Minibinder design against a Solirubrobacterales anti-sigma factor antagonist

The binder covers a patch of the target, an anti-sigma factor antagonist from Solirubrobacterales, formed by two helices and their neighbouring loops. Exposed hydrophobic side chains lie there among arginines, serines and acidic residues. All structures and outcomes here are computed, and none has been checked by experiment.

Target sequence: MTIPSFRIRVVRNDEATHILPAGELDIATTPALEQAIETATSEPGASVVLDLRELTFMDSTGLRTLAQTNARAEADGFSLAIVRGPRQIERVLEISGLGALLPLVDASPDAESDGAPA

Starting binder, a helical chain of 85 residues: MSEERKRELFELAKEVQRELVESEEFAKRFKSAGSGEFSEGFFFLEAIDSPLYYFLSTEDEEERRRIYRALRDFFLFLLRRLRRR

Computed backbone of the complex, before any changes:
Amino acid sequence: MTIPSFRIRVVRNDEATHILPAGELDIATTPALEQAIETATSEPGASVVLDLRELTFMDSTGLRTLAQTNARAEADGFSLAIVRGPRQIERVLEISGLGALLPLVDASPDAESDGAPA
Amino acid sequence: MSEERKRELFELAKEVQRELVESEEFAKRFKSAGSGEFSEGFFFLEAIDSPLYYFLSTEDEEERRRIYRALRDFFLFLLRRLRRR
């Protein structure tokens, strides 16, 4: 059957590349996210914002991708920020221990949100 | 047939995770355990997903059916435990 509407938006501006996955992040969909991240981080000094707000599910493969991306940011020196997702994503990050390790930031709908169209 | 069993196992695994992350007992148990990059909670989540990798990589049809049954029964067992609250 078809994958229920998983998609990735990539929006580049002067400050960062924003990667916005939507839907379920699992073994079938993680490769697309990994490719988007690889492209966005191909240069030293890249700045990437990974926006989890549209995710509805994430399994351990998605968690590994986030952990690996963070490790690469430290090793390769690119800037990484991860916008917090909905409660279900927050809870899986908490249980995995990654919530304390990842550079999580709050989505501020009024202040720093670009208001990127959904 | 093989694609239907794959989808069934993935749907069951997702249900298990949804129940597990909503369990206050599970969250409390694994919240403070840190080891390197990953907590004990991550290994529990991985224990749900990793056998699916093994299932997908197994080429022998008889072994795939045996793994399918084992995983299905395991996930259903976990769901019963998580939902008996």
């Amino acid at each position: 059957m078809t994958i229920p509407s998983f998609r990735i938006r990539v929006v580049r501006n002067d400050e960062a590349t924003h990667i916005l996955p939507a839907g379920e992040l699992d073994i079938a969909t993680t490769p697309a996210l990994e490719q988007a991240i690889e492209t966005a981080t191909s240069e030293p000094g890249a700045s990437v914002v990974l926006d989890l707000r549209e995710l509805t599910f994430m399994d351990s493969t998605g968690l590994r991708t986030l952990a690996q991306t963070n490790a690469r940011a430290e090793a390769d020196g690119f800037s990484l920020a991860i916008v917090r997702g909905p409660r279900q994503i927050e809870r899986v990050l908490e249980i995995s221990g990654l919530g304390a390790l990842l550079p999580l930031v709050d989505a501020s709908p009024d202040a720093e949100s670009d208001g990127a169209p959904a | 047939m093989s694609e239907e069993r794959k989808r069934e196992l993935f749907e069951l695994a997702k249900e298990v995770q949804r129940e597990l992350v909503e369990s206050e007992e599970f969250a409390k148990r694994f919240k403070s355990a840190g080891s390197g990059e990953f907590s004990e909670g991550f290994f529990f989540l991985e224990a749900i997903d990793s056998p699916l990798y093994y299932f997908l990589s197994t080429e022998d049809e008889e072994e795939r059916r045996r793994i399918y049954r084992a995983l299905r029964d395991f996930f259903l067992f976990l769901l019963r435990r998580l939902r008996r609250r």

Each mutant is compared with the parent sequence, meaning the best design so far. Target residues are marked as such, and all others belong to the binder.

Mutant 1. G41->L + D49->E is predicted to weaken binding. Leucine packs against target I95, which the glycine only grazes. The glutamate keeps the aspartate's hydrogen bonds to target S60 and stays near the like-charged target D59, but no longer packs on S60. Either the leucine's bulk or the longer acid may fit poorly.

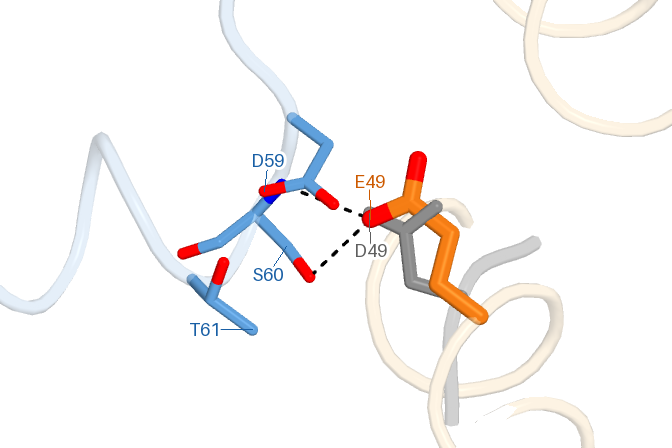
D49->E beside target D59, S60 and T61, with the old side chain gray, the new one orange and target residues blue. The close-ups each come from a single predicted structure, whose polar contacts are dashed; the description keeps to bonds found in a majority of the models.

Mutant 2. With K14->R + E22->N + F42->D, predicted affinity decreases sharply. The binder cannot be placed reliably, so only the old contacts are known. K14 and E22 form salt bridges with target E24 and R91, and F42 lies against target S60, L63, R64 and S96. Putting a charge in place of that ring is a plausible cause, though not an isolated one.

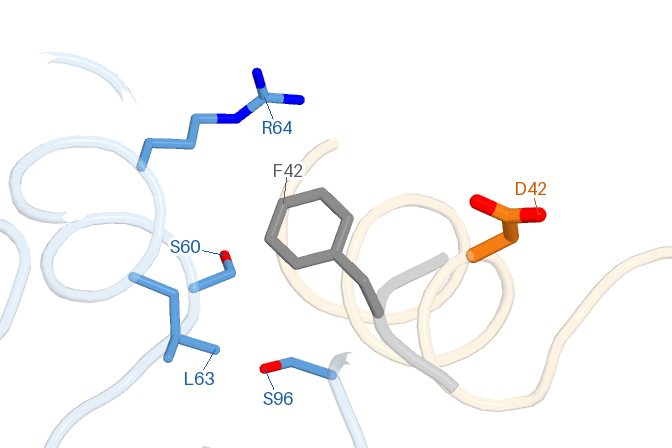
F42->D laid onto the parent's pose, with target S60, L63, R64 and S96.

Mutant 3. V21->L + E37->G improves the modelled interface. On the first helix, leucine meets the same target residues as valine (R91, V92 and I95) and may fill that space better. The loop glycine brushes target S96, G97, L98 and L101, and losing the acid may let the loop settle near this uncharged stretch. Both swaps enter the parent sequence.

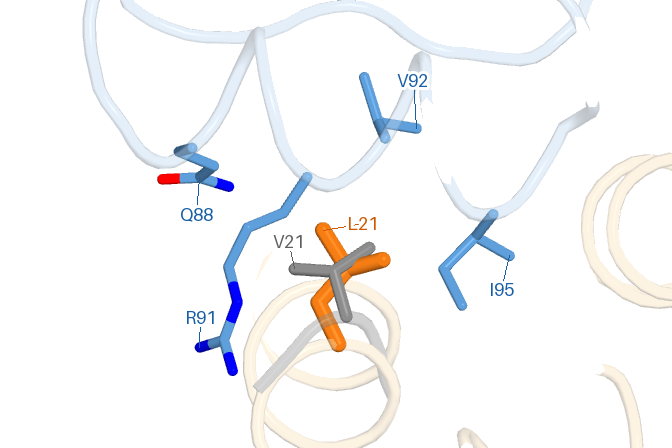
V21->L among target Q88, R91, V92 and I95.

Mutant 4. A27->V + K31->A + G41->A is predicted to strengthen binding. All three new residues pack on target I95, where A27 and G41 make only glancing contact and K31 has no steady partner. Small nonpolar groups around the isoleucine probably bury it better, although the credit cannot be divided. All three are carried forward.

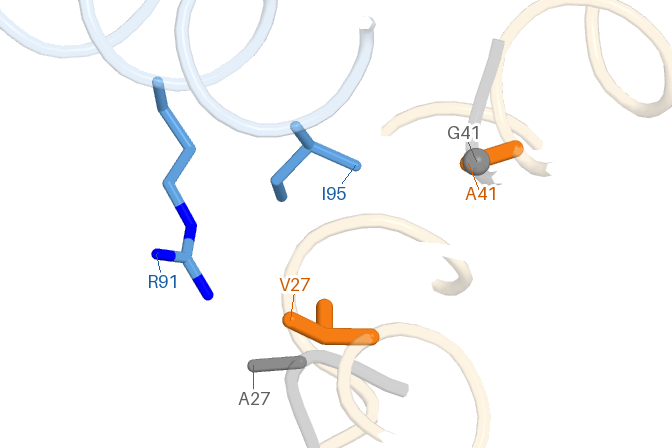
A27->V and G41->A near target R91 and I95.

Mutant 5. For F42->M + E46->Y + D49->I, the modelled interface deteriorates severely. No trustworthy binding position emerges. The swaps remove the ring at 42, the salt bridge from E46 to target R64, and the D49 side chain that hydrogen-bonds to target S60. The third helix probably needs at least some of these.

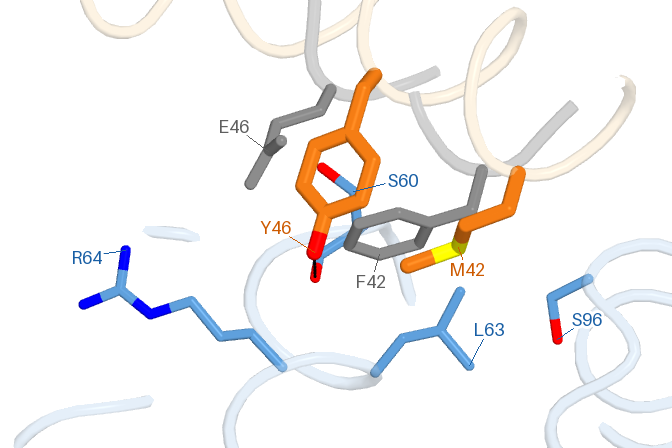
F42->M and E46->Y with target S60, L63, R64 and S96.

Mutant 6. F10->M + E46->Y is predicted to weaken binding greatly. F10 touches target D26, I27 and A28, while methionine reaches only D26. Tyrosine still packs on target S60 but cannot replace the salt bridge to target R64, and F42 loses its contact with that arginine too. The missing charge pair is a likely contributor.

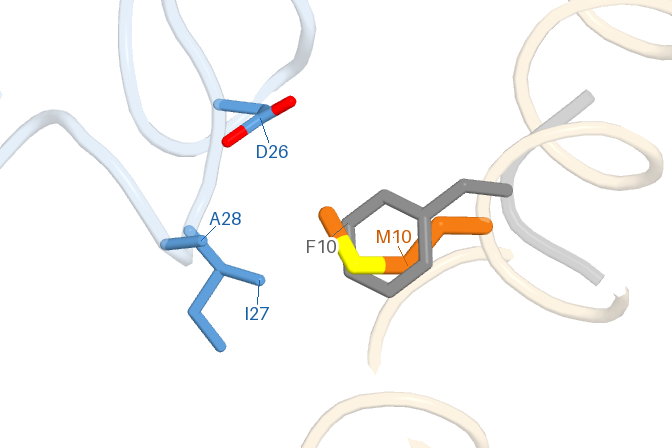
F10->M beside target D26, I27 and A28.

Mutant 7. K14->E + L21->Q + G37->M brings a large decrease in predicted affinity. The complex is too uncertain to read. Going by the parent, the glutamate would face target E24 with the same charge, and the glutamine would put a polar group against target V92 and I95. Methionine may also crowd the loop.

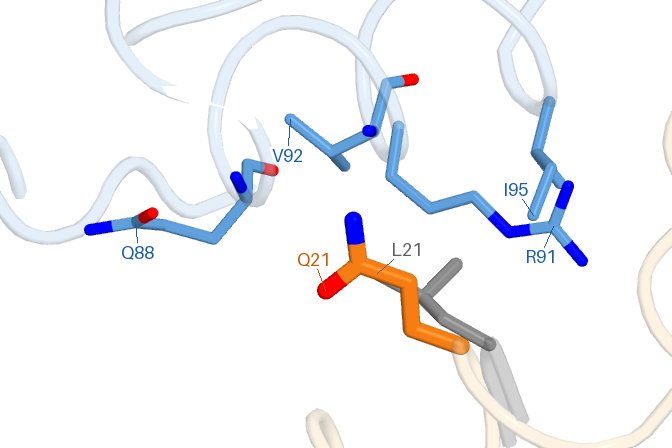
L21->Q laid onto the parent's pose, with target Q88, R91, V92 and I95.

Mutant 8. E11->R + E25->R leaves predicted affinity about the same. The swap at 11 removes an acid close to target E24, but neither arginine finds a steady partner. That apparent repulsion seems to cost little, and the parent sequence stays.

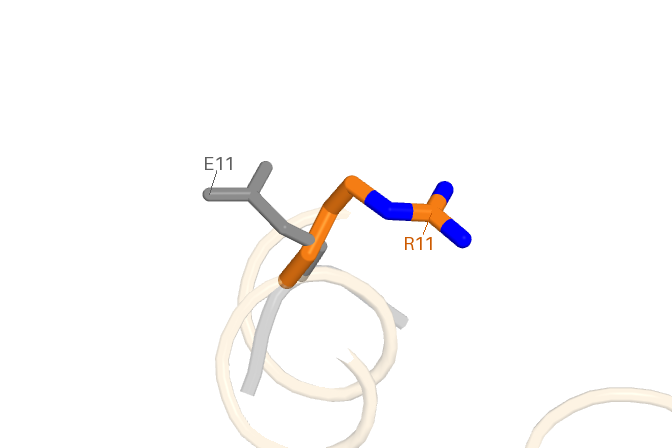
E11->R, with no target residue near enough to draw.

Mutant 9. With K14->I + S39->Y + E46->Q, predicted binding weakens drastically. The model finds no dependable placement. Isoleucine and glutamine cannot form the salt bridges to target E24 and R64. Tyrosine replaces a small loop serine that hydrogen-bonds to the backbone of target I95 and S96. Any of these losses could be responsible.

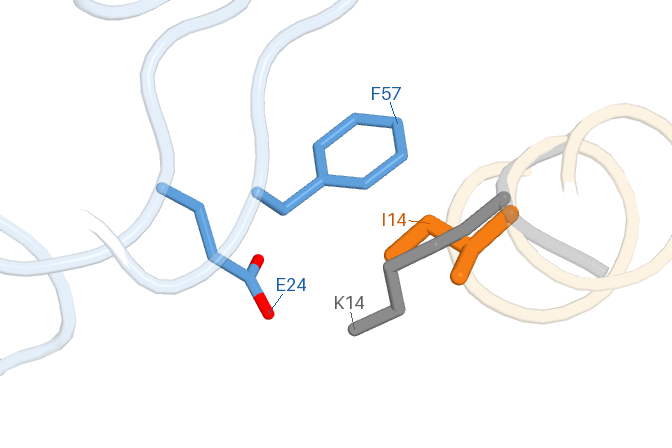
K14->I laid onto the parent's pose, with target E24 and F57.

Mutant 10. Q17->I + F43->M makes the modelled interface deteriorate markedly. Isoleucine keeps the contact with target F57 and adds one with target D59, but loses the glutamine's hydrogen bond to the backbone of target M58. A new salt bridge from R18 to target E24 does not make up the deficit. Since F43 only skims target R64, the lost hydrogen bond is the likelier cause.

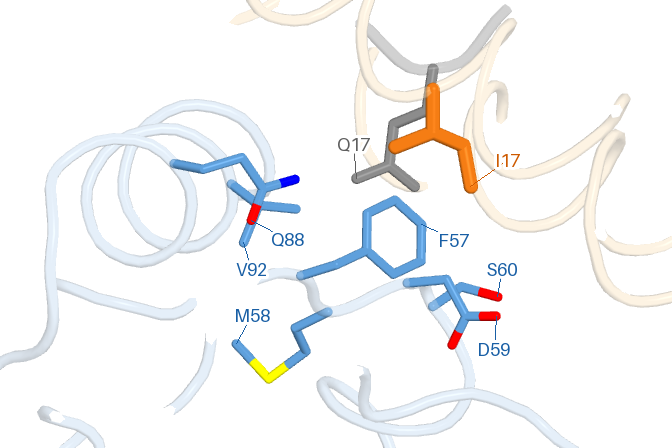
Q17->I among target F57, M58, D59, S60, Q88 and V92.

Mutant 11. Predicted affinity decreases with L21->V + S50->N + F55->V. Valine still touches target R91, V92 and I95, while F10 loses its packing on target D26, I27 and A28. Positions 50 and 55 have no steady contact before or after. Together with mutant 3, this suggests that leucine suits position 21 better, though neither mutant tests it alone.

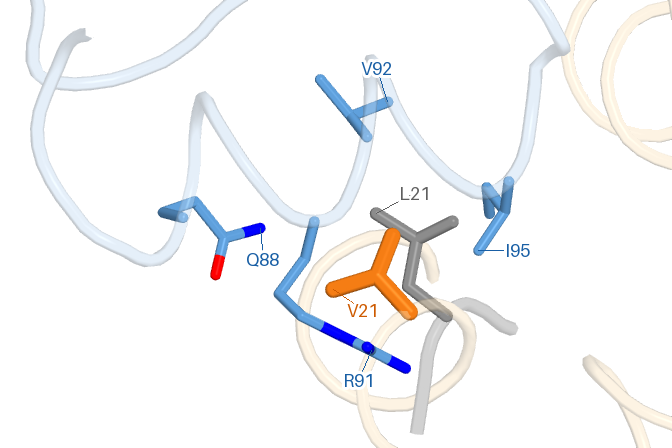
L21->V with target Q88, R91, V92 and I95.

Mutant 12. K6->A + Y53->K + T58->A has little effect on predicted binding. Lysine packs on target I27 as tyrosine does, presumably through its hydrocarbon stem, so a ring seems unnecessary here. The other positions make no lasting contact, and nothing is carried forward.

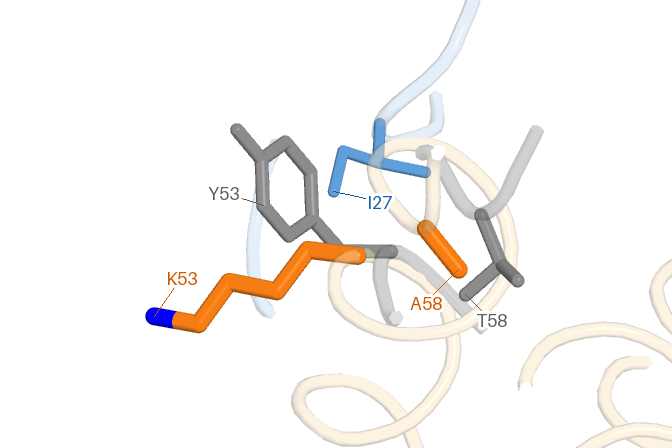
Y53->K and T58->A, with target I27.

Mutant 13. L45->T + E46->Y + Y53->T is predicted to weaken binding severely. The binder's position is unresolved. In the parent, L45 lightly touches target S60 and V92, and Y53 rests on target I27. Threonine may be too short for either role, but E46->Y again removes the partner of target R64, as in mutants 5 and 6.

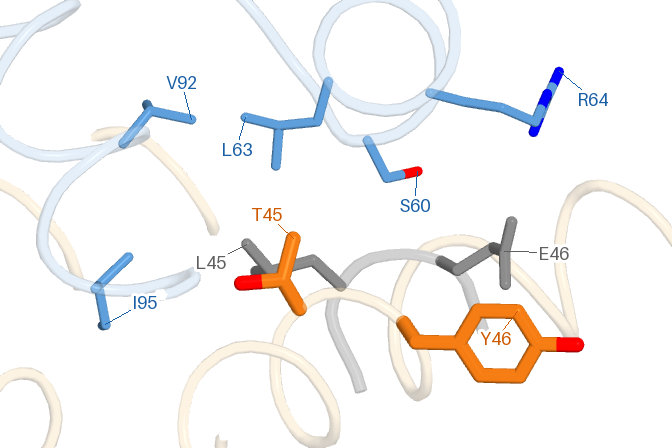
L45->T and E46->Y with target S60, L63, R64, V92 and I95.

Mutant 14. With F10->M + F44->Y, the modelled interface holds roughly level. Methionine again touches only target D26, and position 44 has no steady contact. The parent sequence stays, but tolerance of F10->M here points to E46->Y as the main problem in mutant 6.

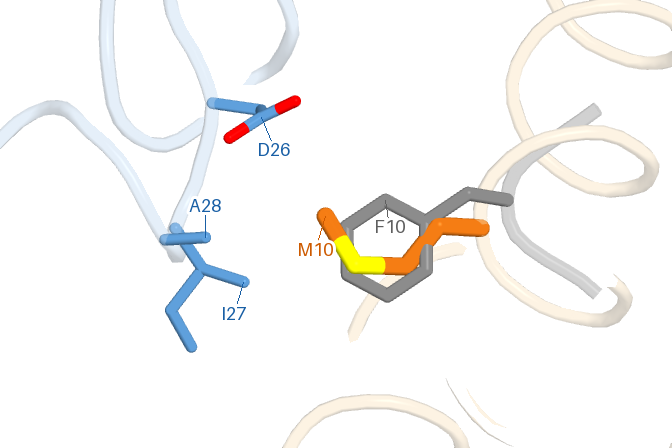
F10->M near target D26, I27 and A28.

Mutant 15. S39->L + Y53->F decreases predicted affinity steeply. No credible arrangement of the chains results. Phenylalanine is a mild change at a position that accepts lysine, so suspicion falls on S39->L. Like the tyrosine in mutant 9, leucine adds bulk and lacks the serine's short reach to the backbone of target I95 and S96.

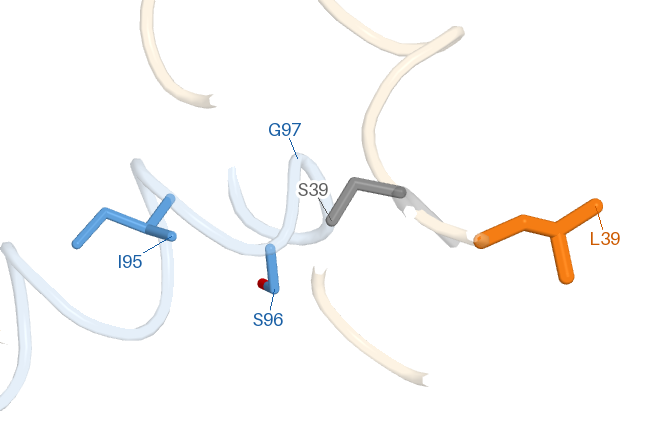
S39->L beside target I95, S96 and G97.

Mutant 16. P51->A + Y53->K + Y54->E is predicted to strengthen binding. The contacts do not explain this: positions 51 and 54 have no steady partner, the lysine only grazes target I27, and F10 loses contact with target D26 and A28. Replacing a proline within the third helix may steady it, but that is conjecture. All three swaps join the parent sequence.

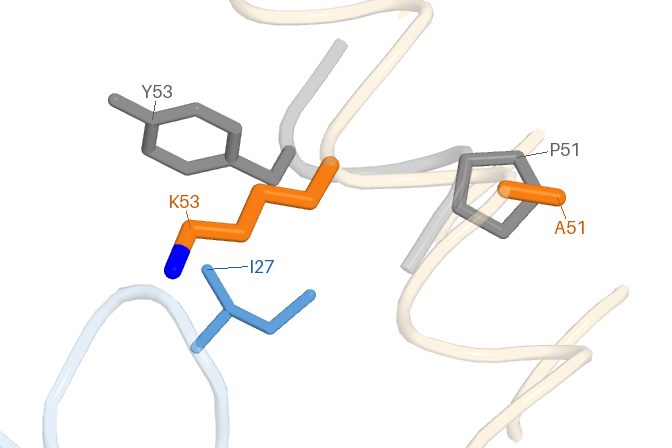
Y53->K and P51->A, with target I27.

Mutant 17. Predicted affinity is essentially unchanged by A33->P + S57->E + R72->K. These loop, third-helix and fourth-helix positions have no steady target contact in either form, which probably explains the tolerance. The swaps are not kept.

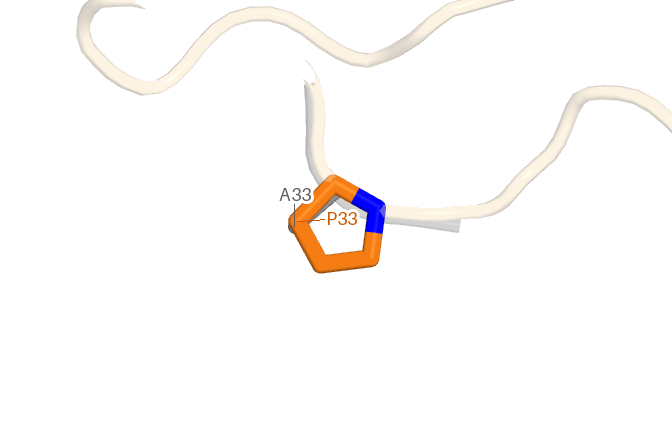
A33->P, with no target residue close enough to show.

Mutant 18. R5->E + R66->A + I67->K leaves the modelled interface about as good as before. None of these positions engages the target. F10 regains target D26 and A28 with no evident benefit, and the parent sequence stands.

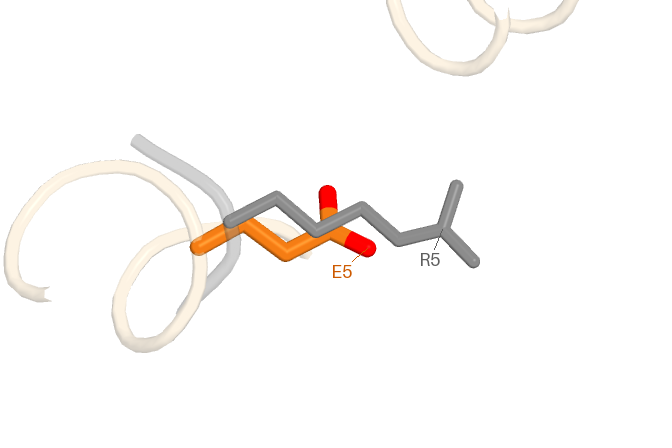
R5->E, with no target residue within drawing range.

Mutant 19. E11->R + E63->V makes no appreciable difference to predicted binding. Neither position has a steady partner. K14 gains a salt bridge to target D26, yet the extra pair brings no clear advantage, and the swaps are dropped.

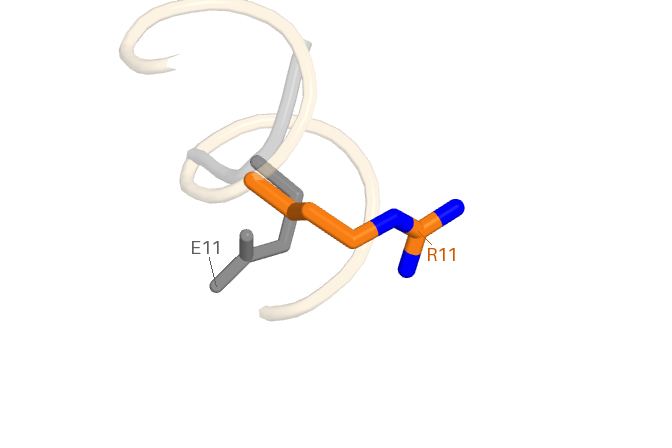
E11->R, without any nearby target residue to draw.

The best design is mutant 16, whose modelled interface is confident and far better than the starting one. It carries V21->L + A27->V + K31->A + E37->G + G41->A + P51->A + Y53->K + Y54->E.

Final sequence: MSEERKRELFELAKEVQRELLESEEFVKRFASAGSGGFSEAFFFLEAIDSALKEFLSTEDEEERRRIYRALRDFFLFLLRRLRRR

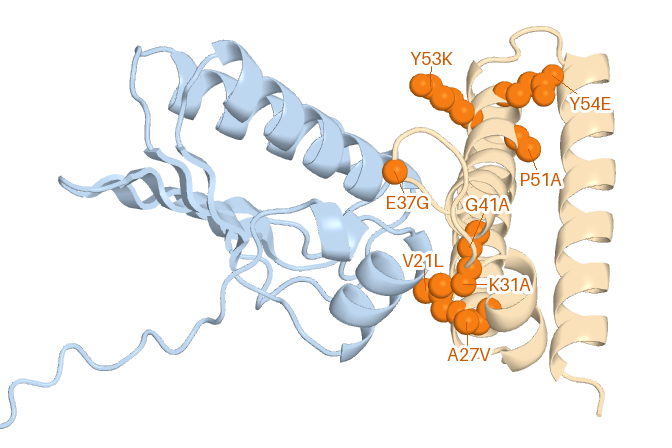
The final complex, with the target pale blue, the binder pale orange and side chains that differ from the start as orange spheres.

The predictions favor nonpolar cover around target V92 and I95, with leucine at 21, valine at 27 and alanines at 31 and 41. F42 lies against target L63 and R64, F38 against target A67 and L98, and L52 against target I27. The loop does best with small residues, G37 and especially S39, which bonds to the backbone of target I95 and S96.

They also favor keeping the polar pairings around this core: E46 with target R64, K14 with target E24, Q17 with the backbone of target M58, and D49 with target S60 despite the nearby target D59. E22 finishes paired with target R87. Because swaps always come in groups, these preferences are inferences, best supported at 46 and 39. The changes to avoid are bulk at 39, loss of the acid at 46, polar side chains at 21 or 42, and nonpolar replacements for the polar pairings. Charge changes away from the contact surface mostly do little to predicted affinity.